Biochemist: The target is the acyl carrier protein of Paraburkholderia: MADASTVFEFIQNMIVEIKDLEPSEIQQETSIDELGLDSLDYVEIQVGVKREFGVALSPALFEKQIRTLGQLCTYIGTAAATQEA

The starting binder is a nanobody, numbered sequentially along its chain: QVQLVESGGGLAKPGGSLRLSCVATGTDYEKFIRGWYRQAPGKDRELVAEIFSSGRTKYADSVKGRFTISRDDAKNAVYLQMSDLKSEDTAVYYCNILVWELSPSPSELVLYWGQGTRVTVSS

Structure prediction before any mutation:
């Protein structure tokens, strides 16, 4: 089961390890663009999300105007629940 | 098969300029990020510049104000204009692209690398 808070904790931990950031710098309202992620970071995040939740990150995700981590995590949680049905 | 072909590397003097080009073939998928990394002997590969599908750019601090990344979607190309070159810019420069690949389903981001083009800056 993957609710948004569980997804957020997983993503937060991953970003902390990738970017050497403090957890307090990574909040629900944090802009994804402000995290400074490069192409290698996106690949690592995608791998972790697919392994943990079975969700692929796709262009449709960004076309839905997802801007913050909270929005991303809600999308992942919803997508994971749909695929398990 | 996806191929990235870099060109434009070579020898330059300090203060000089070079323009690197990278043309992608074998994919019609949307490119999320296109960019340039570099690796000097004995060092890790490091980001130089990236341009996102939105047009947003990201540069390493060491190259800000001297290098400019740009793209030409019709030619499936990304460019790196290097100006005010310094000896510390000497490295092998690698083009990369991060694309949404729709097969196999479900779609996913896939990272492709070029073979690299050498840039040498020496007096």
């Amino acid at each position: 089961m993957a609710d948004a808070s569980t997804v957020f904790e997983f993503i937060q931990n991953m970003i902390v390890e990738i970017k050497d950031l403090e957890p307090s710098e990574i909040q629900q309202e944090t802009s994804i663009d402000e995290l400074g992620l490069d192409s290698l970071d996106y690949v690592e995040i995608q791998v972790g999300v697919k392994r943990e939740f079975g969700v692929a990150l796709s262009p449709a995700l960004f076309e839905k105007q997802i801007r913050t981590l909270g929005q991303l995590c809600t999308y992942i949680g919803t997508a994971a629940a749909t695929q398990e049905a | 098969q996806v191929q990235l072909v870099e060109s434009g590397g070579g020898l330059a003097k300090p203060g000089g300029s070079l323009r690197l080009s990278c043309v992608a073939t074998g994919t019609d998928y949307e490119k999320f990020i296109r960019g340039w990394y570099r690796q000097a002997p004995g060092k890790d590969r490091e980001l130089v510049a990236e341009i996102f599908s939105s047009g947003r750019t990201k540069y390493a601090d060491s190259v800000k104000g001297r290098f400019t990344i740009s793209r030409d979607d019709a030619k499936n190309a990304v460019y790196l204009q290097m100006s005010d070159l310094k000896s510390e810019d000497t490295a092998v420069y690698y083009c990369n692209i991060l694309v949404w690949e729709l097969s196999p389903s479900p779609s996913e981001l896939v990272l492709y690398w070029g073979q690299g083009t050498r840039v040498t800056v020496s007096s």

Structural biologist: All the structures and binding effects here are computed, not measured.

Biochemist: The binder's I33, in CDR1, rests against the target's S39 and Y42. How does I33Y alter recognition?

Structural biologist: Predicted recognition worsens sharply against the baseline, our starting design. No reliable complex emerges, perhaps because an aromatic ring is too bulky here.

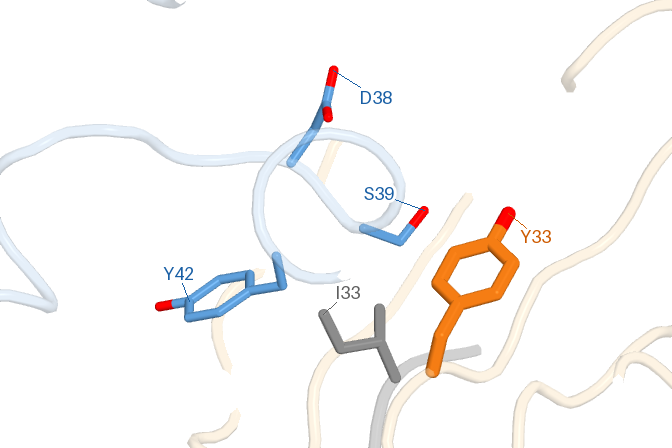
I33Y near target D38, S39 and Y42, with the old side chain gray, the new one orange and target residues blue. Dashes in these pictures mark polar contacts in a single prediction; some don't hold up in repeat predictions, and the text doesn't count them.

Biochemist: L98, in CDR3, also touches target S39. How would you describe the impact of L98S?

Structural biologist: Very negative, the prediction says. The binding mode becomes uncertain; small, polar serine probably cannot fill leucine's space.

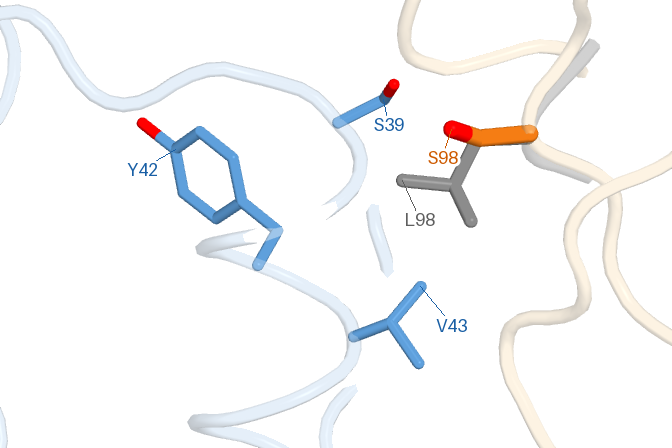
L98S near target S39, Y42 and V43.

Biochemist: F32, in CDR1, lies against target Y42 and F62. E50, in CDR2, contacts target D38 and hydrogen-bonds to S39, backbone included. With L98 changed too, is F32L/E50T/L98V a good or bad idea?

Structural biologist: Bad; predicted binding plummets, with no convincing placement. All three side chains shrink, and any could be responsible.

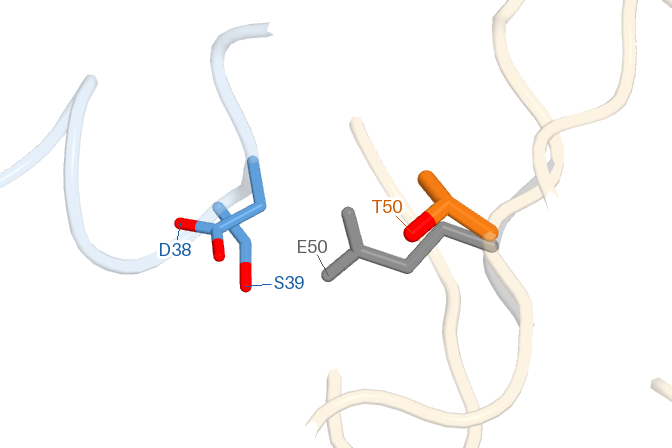
E50T overlaid on the baseline pose, near target D38 and S39.

Biochemist: In CDR2, F52 grazes target L37 and Y42, while R56 forms a salt bridge with target D33. CDR3's N96 hydrogen-bonds to target S39. Does F52I/R56P/N96D help or harm?

Structural biologist: Neither, really, in the prediction, so the baseline stays. I52 and P56 make no lasting contact, while D96 keeps the hydrogen bond. The binder's L98 reaches target Y42, but its I33 and Y37 let go of S39. The salt bridge seems dispensable in this combination.

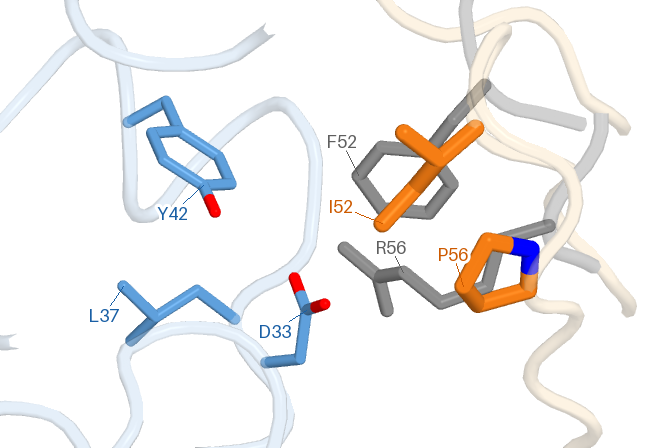
R56P and F52I near target D33, L37 and Y42.

Biochemist: Characterise the effect of F32W, at the ring touching target Y42 and F62.

Structural biologist: Highly favourable: predicted binding improves greatly, and this becomes the baseline. W32 keeps both contacts, adds target P59 and E63, and hydrogen-bonds to E63. The indole probably succeeds by combining a broader face with an NH donor. The binder's F52 also settles against target Y42, though its W100 leaves F62.

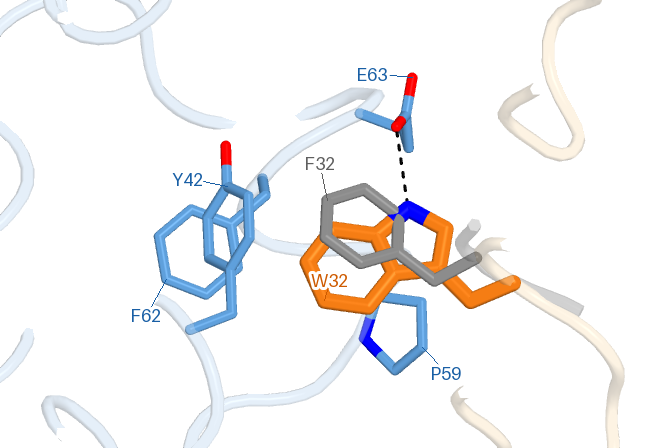
F32W near target Y42, P59, F62 and E63.

Biochemist: Besides F52 on target Y42, CDR3 has W100 across target L57, S58 and P59, and L111 on target V43. Does F52Y/W100L/L111I make the binder stickier?

Structural biologist: No, it is predicted to be far less sticky. I111 adds target S39 and L40, but Y52 only brushes the surface and L100 keeps just P59. The binder's I33, Y37 and E50 each lose an interaction with S39. Reduced coverage may explain it, though the edits cannot be separated.

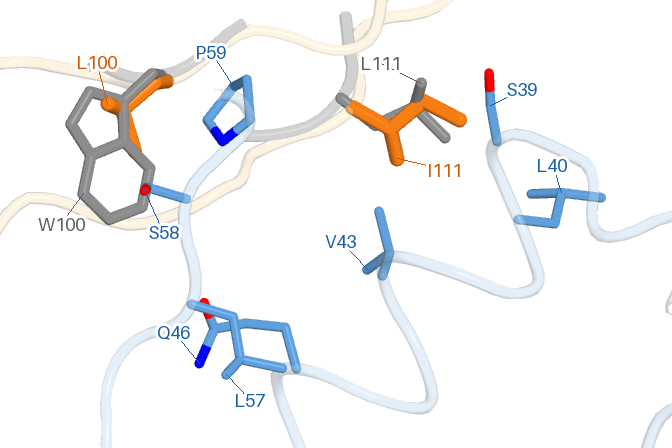
W100L and L111I near target S39, L40, V43, L57, S58 and P59.

Biochemist: E30, in CDR1, only skims target P59. How does E30L alter recognition?

Structural biologist: Modelled recognition deteriorates badly, leaving no dependable pose. So light a contact doesn't explain that.

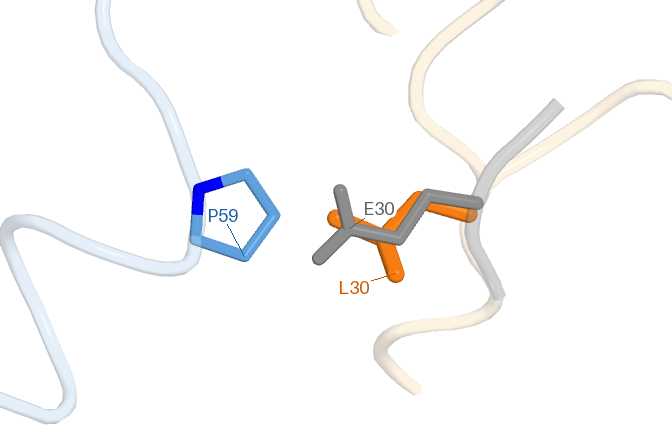
E30L near target P59.

Biochemist: CDR3's L109 touches target Q46 and P59, and makes a backbone hydrogen bond to Q46. E50 holds target D38 and S39, and W100 covers L57 through P59. What is the impact of E50D/W100S/L109F?

Structural biologist: Strongly negative, by prediction. F109 spreads onto target Y42, L57, S58 and F62, but S100 retains only P59. D50 keeps just the bond to S39's backbone and sits near the similarly charged D38. Those losses and the repulsion plausibly outweigh the added packing.

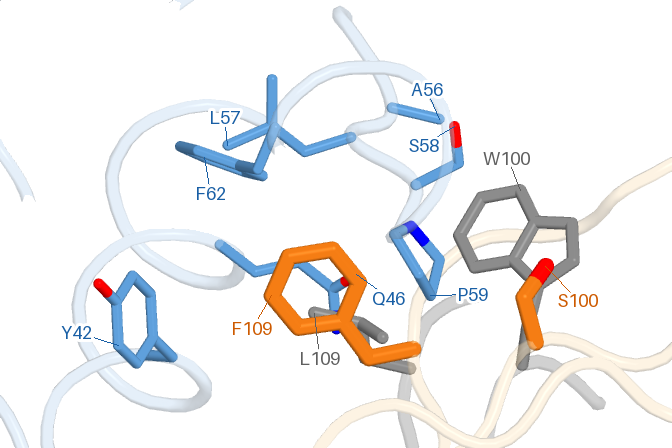
L109F and W100S near target Y42, Q46, L57, S58, P59 and F62.

Biochemist: And L109V alone, at that contact with target Q46 and P59: good idea or bad?

Structural biologist: Bad; computed affinity falls steeply and the docking becomes unreliable. Valine is shorter and branches next to the backbone, which may spoil both reach and loop shape.

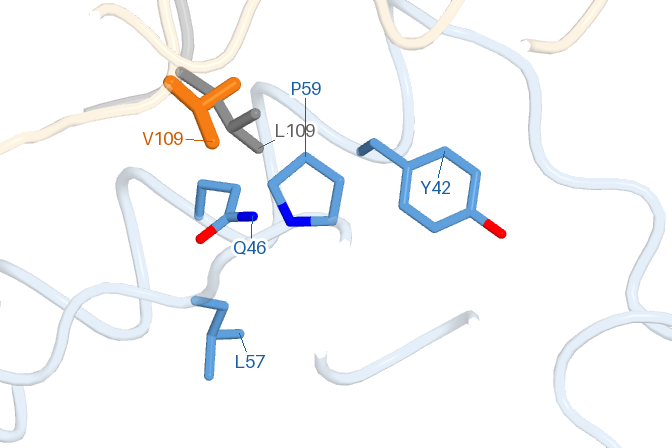
L109V near target Y42, Q46, L57 and P59.

Biochemist: Back to E30, at the edge of target P59. Plainly, does E30M help or harm?

Structural biologist: It harms predicted binding severely. As with leucine, no trustworthy complex forms, and the contacts don't say why.

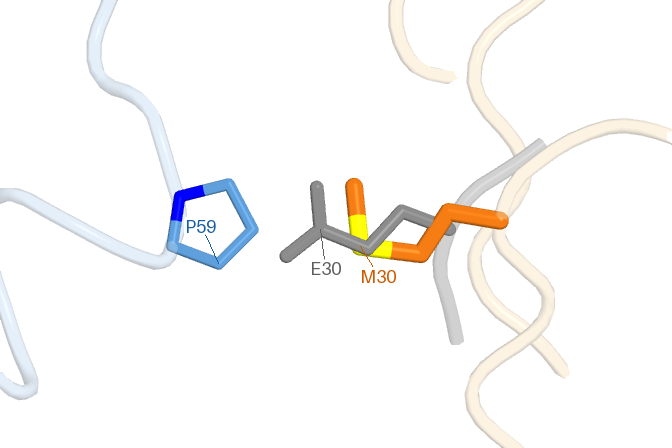
E30M overlaid on the baseline pose, near target P59.

Biochemist: S107, in CDR3, brushes target A56. Characterise the effect of S107P.

Structural biologist: Very unfavourable in the model. Proline brushes A56 just the same, so contacts offer no explanation. It might constrain the loop awkwardly.

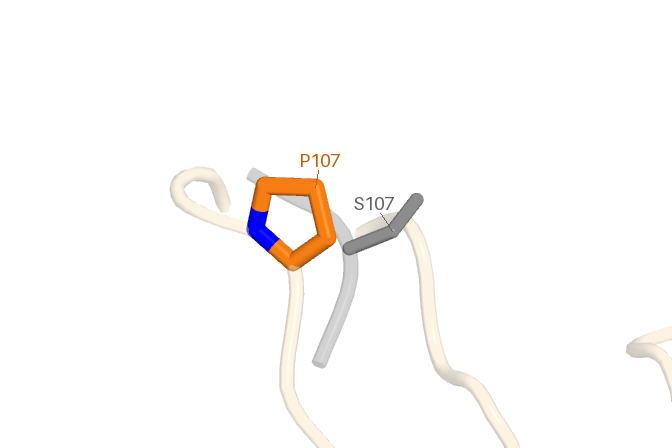
S107P, with no target residue close enough to draw.

Biochemist: I33 touches target S39 and Y42, N96 bonds to S39, and L109 holds Q46 and P59. Is I33L/N96D/L109N stickier?

Structural biologist: No, much less sticky in the prediction, with no settled pose. N96D appeared in a neutral combination earlier, so suspicion leans toward reshaping I33 or making L109 polar.

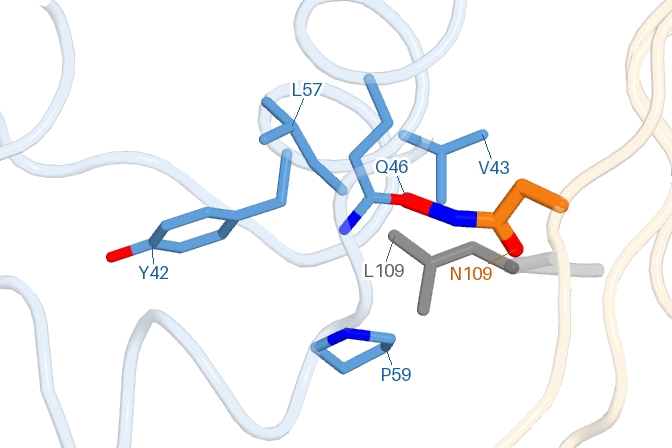
L109N near target Y42, V43, Q46, L57 and P59.

Biochemist: CDR2's S54 grazes target E63, and L111 touches V43. R56 and CDR3's E108 form salt bridges with target D33 and K50, respectively. How does S54N/R56H/E108K/L111F alter recognition?

Structural biologist: Predicted recognition is far worse, and the binder cannot be placed with confidence. Lysine could repel target K50, or phenylalanine could crowd V43, but neither is isolated.

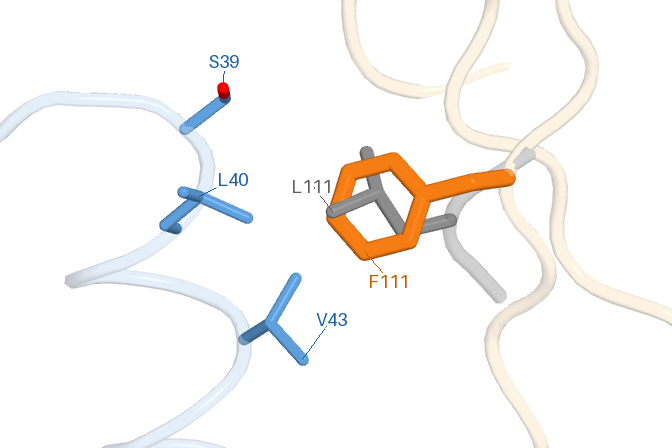
L111F near target S39, L40 and V43.

Biochemist: CDR1's D28 has no stable contact, and E30 skims target P59. CDR2's K58 bonds to the backbone of target G36, and E108 pairs with K50. How would you describe the impact of D28S/E30L/K58I/E108L?

Structural biologist: Positive, the prediction says, and all four enter the baseline. L30 now sits against target P59, while I58 and framework L47 meet target D38. S28 stays unengaged, L108 merely grazes target Q46, and framework W113 leaves target L40. Shedding three acidic residues may suit this acidic target. No single edit earns the credit, and E30L's poor showing alone suggests that context matters.

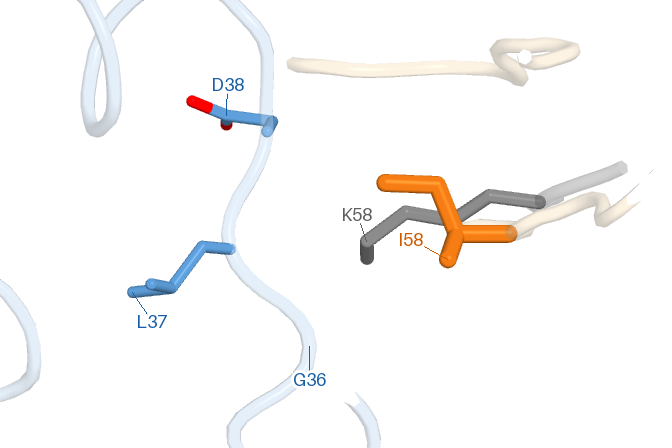
K58I near target G36, L37 and D38.

Biochemist: W100 still spans target L57, S58 and P59. Is W100L alone a good or bad idea?

Structural biologist: Bad; predicted binding drops. Leucine keeps only P59, and the binder's L109 loses target Y42. Its L111 and W113 regain target V43 and L40, apparently without making up for the large ring's coverage.

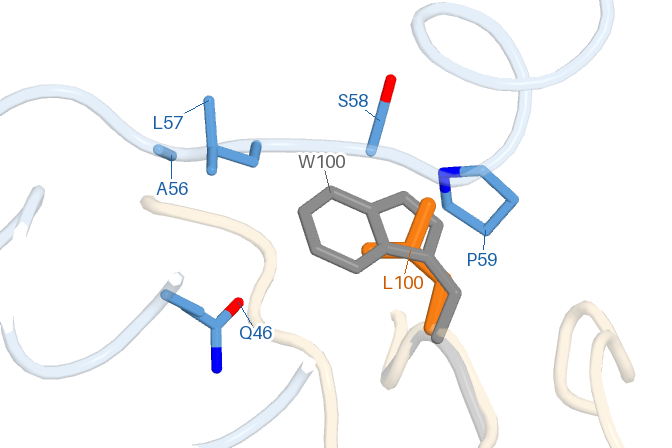
W100L near target L57, S58 and P59.

Biochemist: W32 contacts target Y42, P59, F62 and E63. Does W32L help or harm?

Structural biologist: It harms greatly, by prediction. Leucine keeps Y42 and F62 but loses P59 and E63, hydrogen bond included. Phenylalanine had the same limited reach, supporting the inference that this site rewards indole's size and donor.

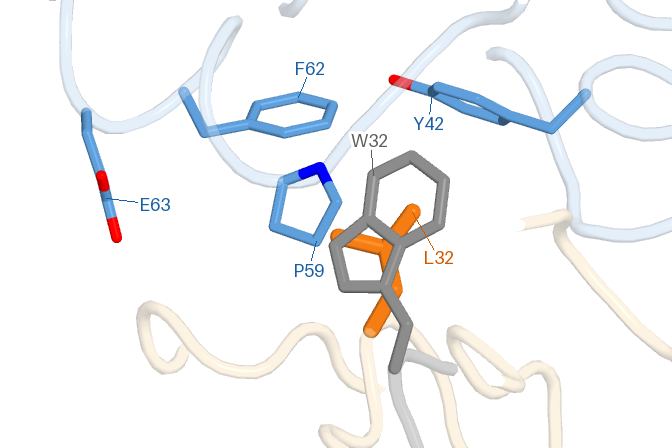
W32L near target Y42, P59, F62 and E63.

Biochemist: F52 meets target Y42, R56 pairs with D33, W100 covers L57 through P59, and L109 touches Y42, Q46 and P59. Characterise F52L/R56Y/W100D/L109I.

Structural biologist: Deeply unfavourable: modelled binding suffers and no credible arrangement emerges. Replacing a broad ring with a small acid is one suspect, and branching near the backbone at 109 is another.

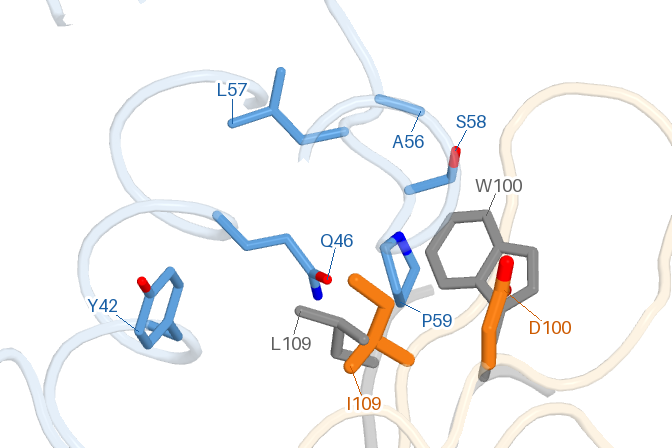
L109I and W100D near target Y42, Q46, L57, S58 and P59.

Biochemist: In CDR3, N96 bonds to target S39, while P106 and S107 lightly touch target K50 and A56, respectively. Does N96S/P106S/S107K make the binder stickier?

Structural biologist: Yes, it is predicted to be stickier, and becomes the baseline. Neither serine holds a steady contact, and K107 only skims target K50 and A56. The binder's L111 gains target S39, but its I33 loses that contact and its Y37 loses bonds to D38 and S39. The contacts don't explain the gain; loop flexibility or added positive charge might.

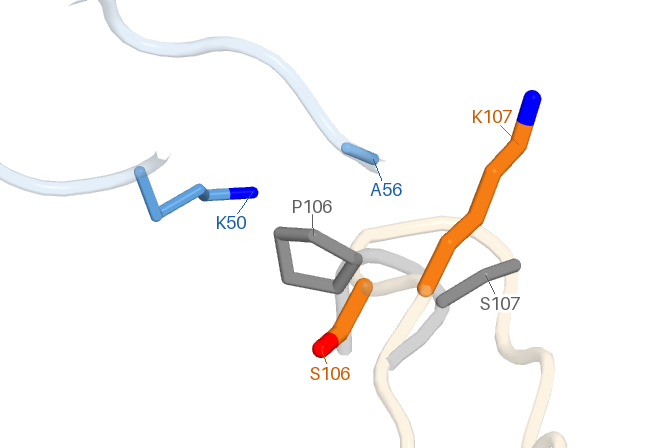
S107K and P106S near target K50 and A56.

Biochemist: L98 still rests on target S39. How does L98D alter recognition?

Structural biologist: Predicted recognition worsens drastically, with no reliable pose. Burying an acid near target D38 is probably costly, and serine's result also suggests a need for nonpolar bulk.

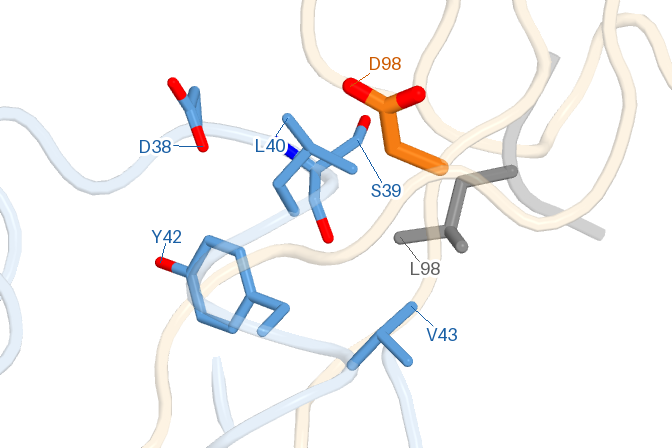
L98D overlaid on the baseline pose, near target D38, S39, L40, Y42 and V43.

Biochemist: Which design is best overall?

Structural biologist: The one carrying D28S/E30L/F32W/K58I/N96S/P106S/S107K/E108L, which has a confidently modelled interface and is predicted to bind far better than the start: QVQLVESGGGLAKPGGSLRLSCVATGTSYLKWIRGWYRQAPGKDRELVAEIFSSGRTIYADSVKGRFTISRDDAKNAVYLQMSDLKSEDTAVYYCSILVWELSPSSKLLVLYWGQGTRVTVSS

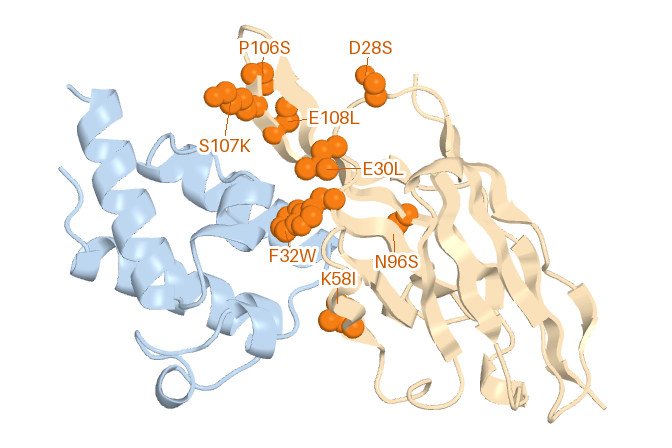
The final complex, with the target pale blue, the binder pale orange and side chains differing from the start as orange spheres.

Biochemist: What does this target want from a binder?

Structural biologist: The predictions favour two tryptophans: W32 against target Y42, P59, F62 and E63, with a hydrogen bond to E63, and W100 across target L57 through P59. They also favour keeping the binder's aliphatic side chains, with I33 on target Y42, L98 on S39, and L109 on Q46 and P59.

The binder's E50 retains hydrogen bonds to target S39, although it was never changed alone. Salt bridges look less essential: R56's was lost in a neutral combination and E108's in an improved one. Less negative charge on the binder is favoured only within combinations, since replacing E30 alone fares badly.

The predictions argue against shrinking the binder's side chains at 32 or 100, or introducing tyrosine at 33, a polar residue at 98, proline at 107 or valine at 109.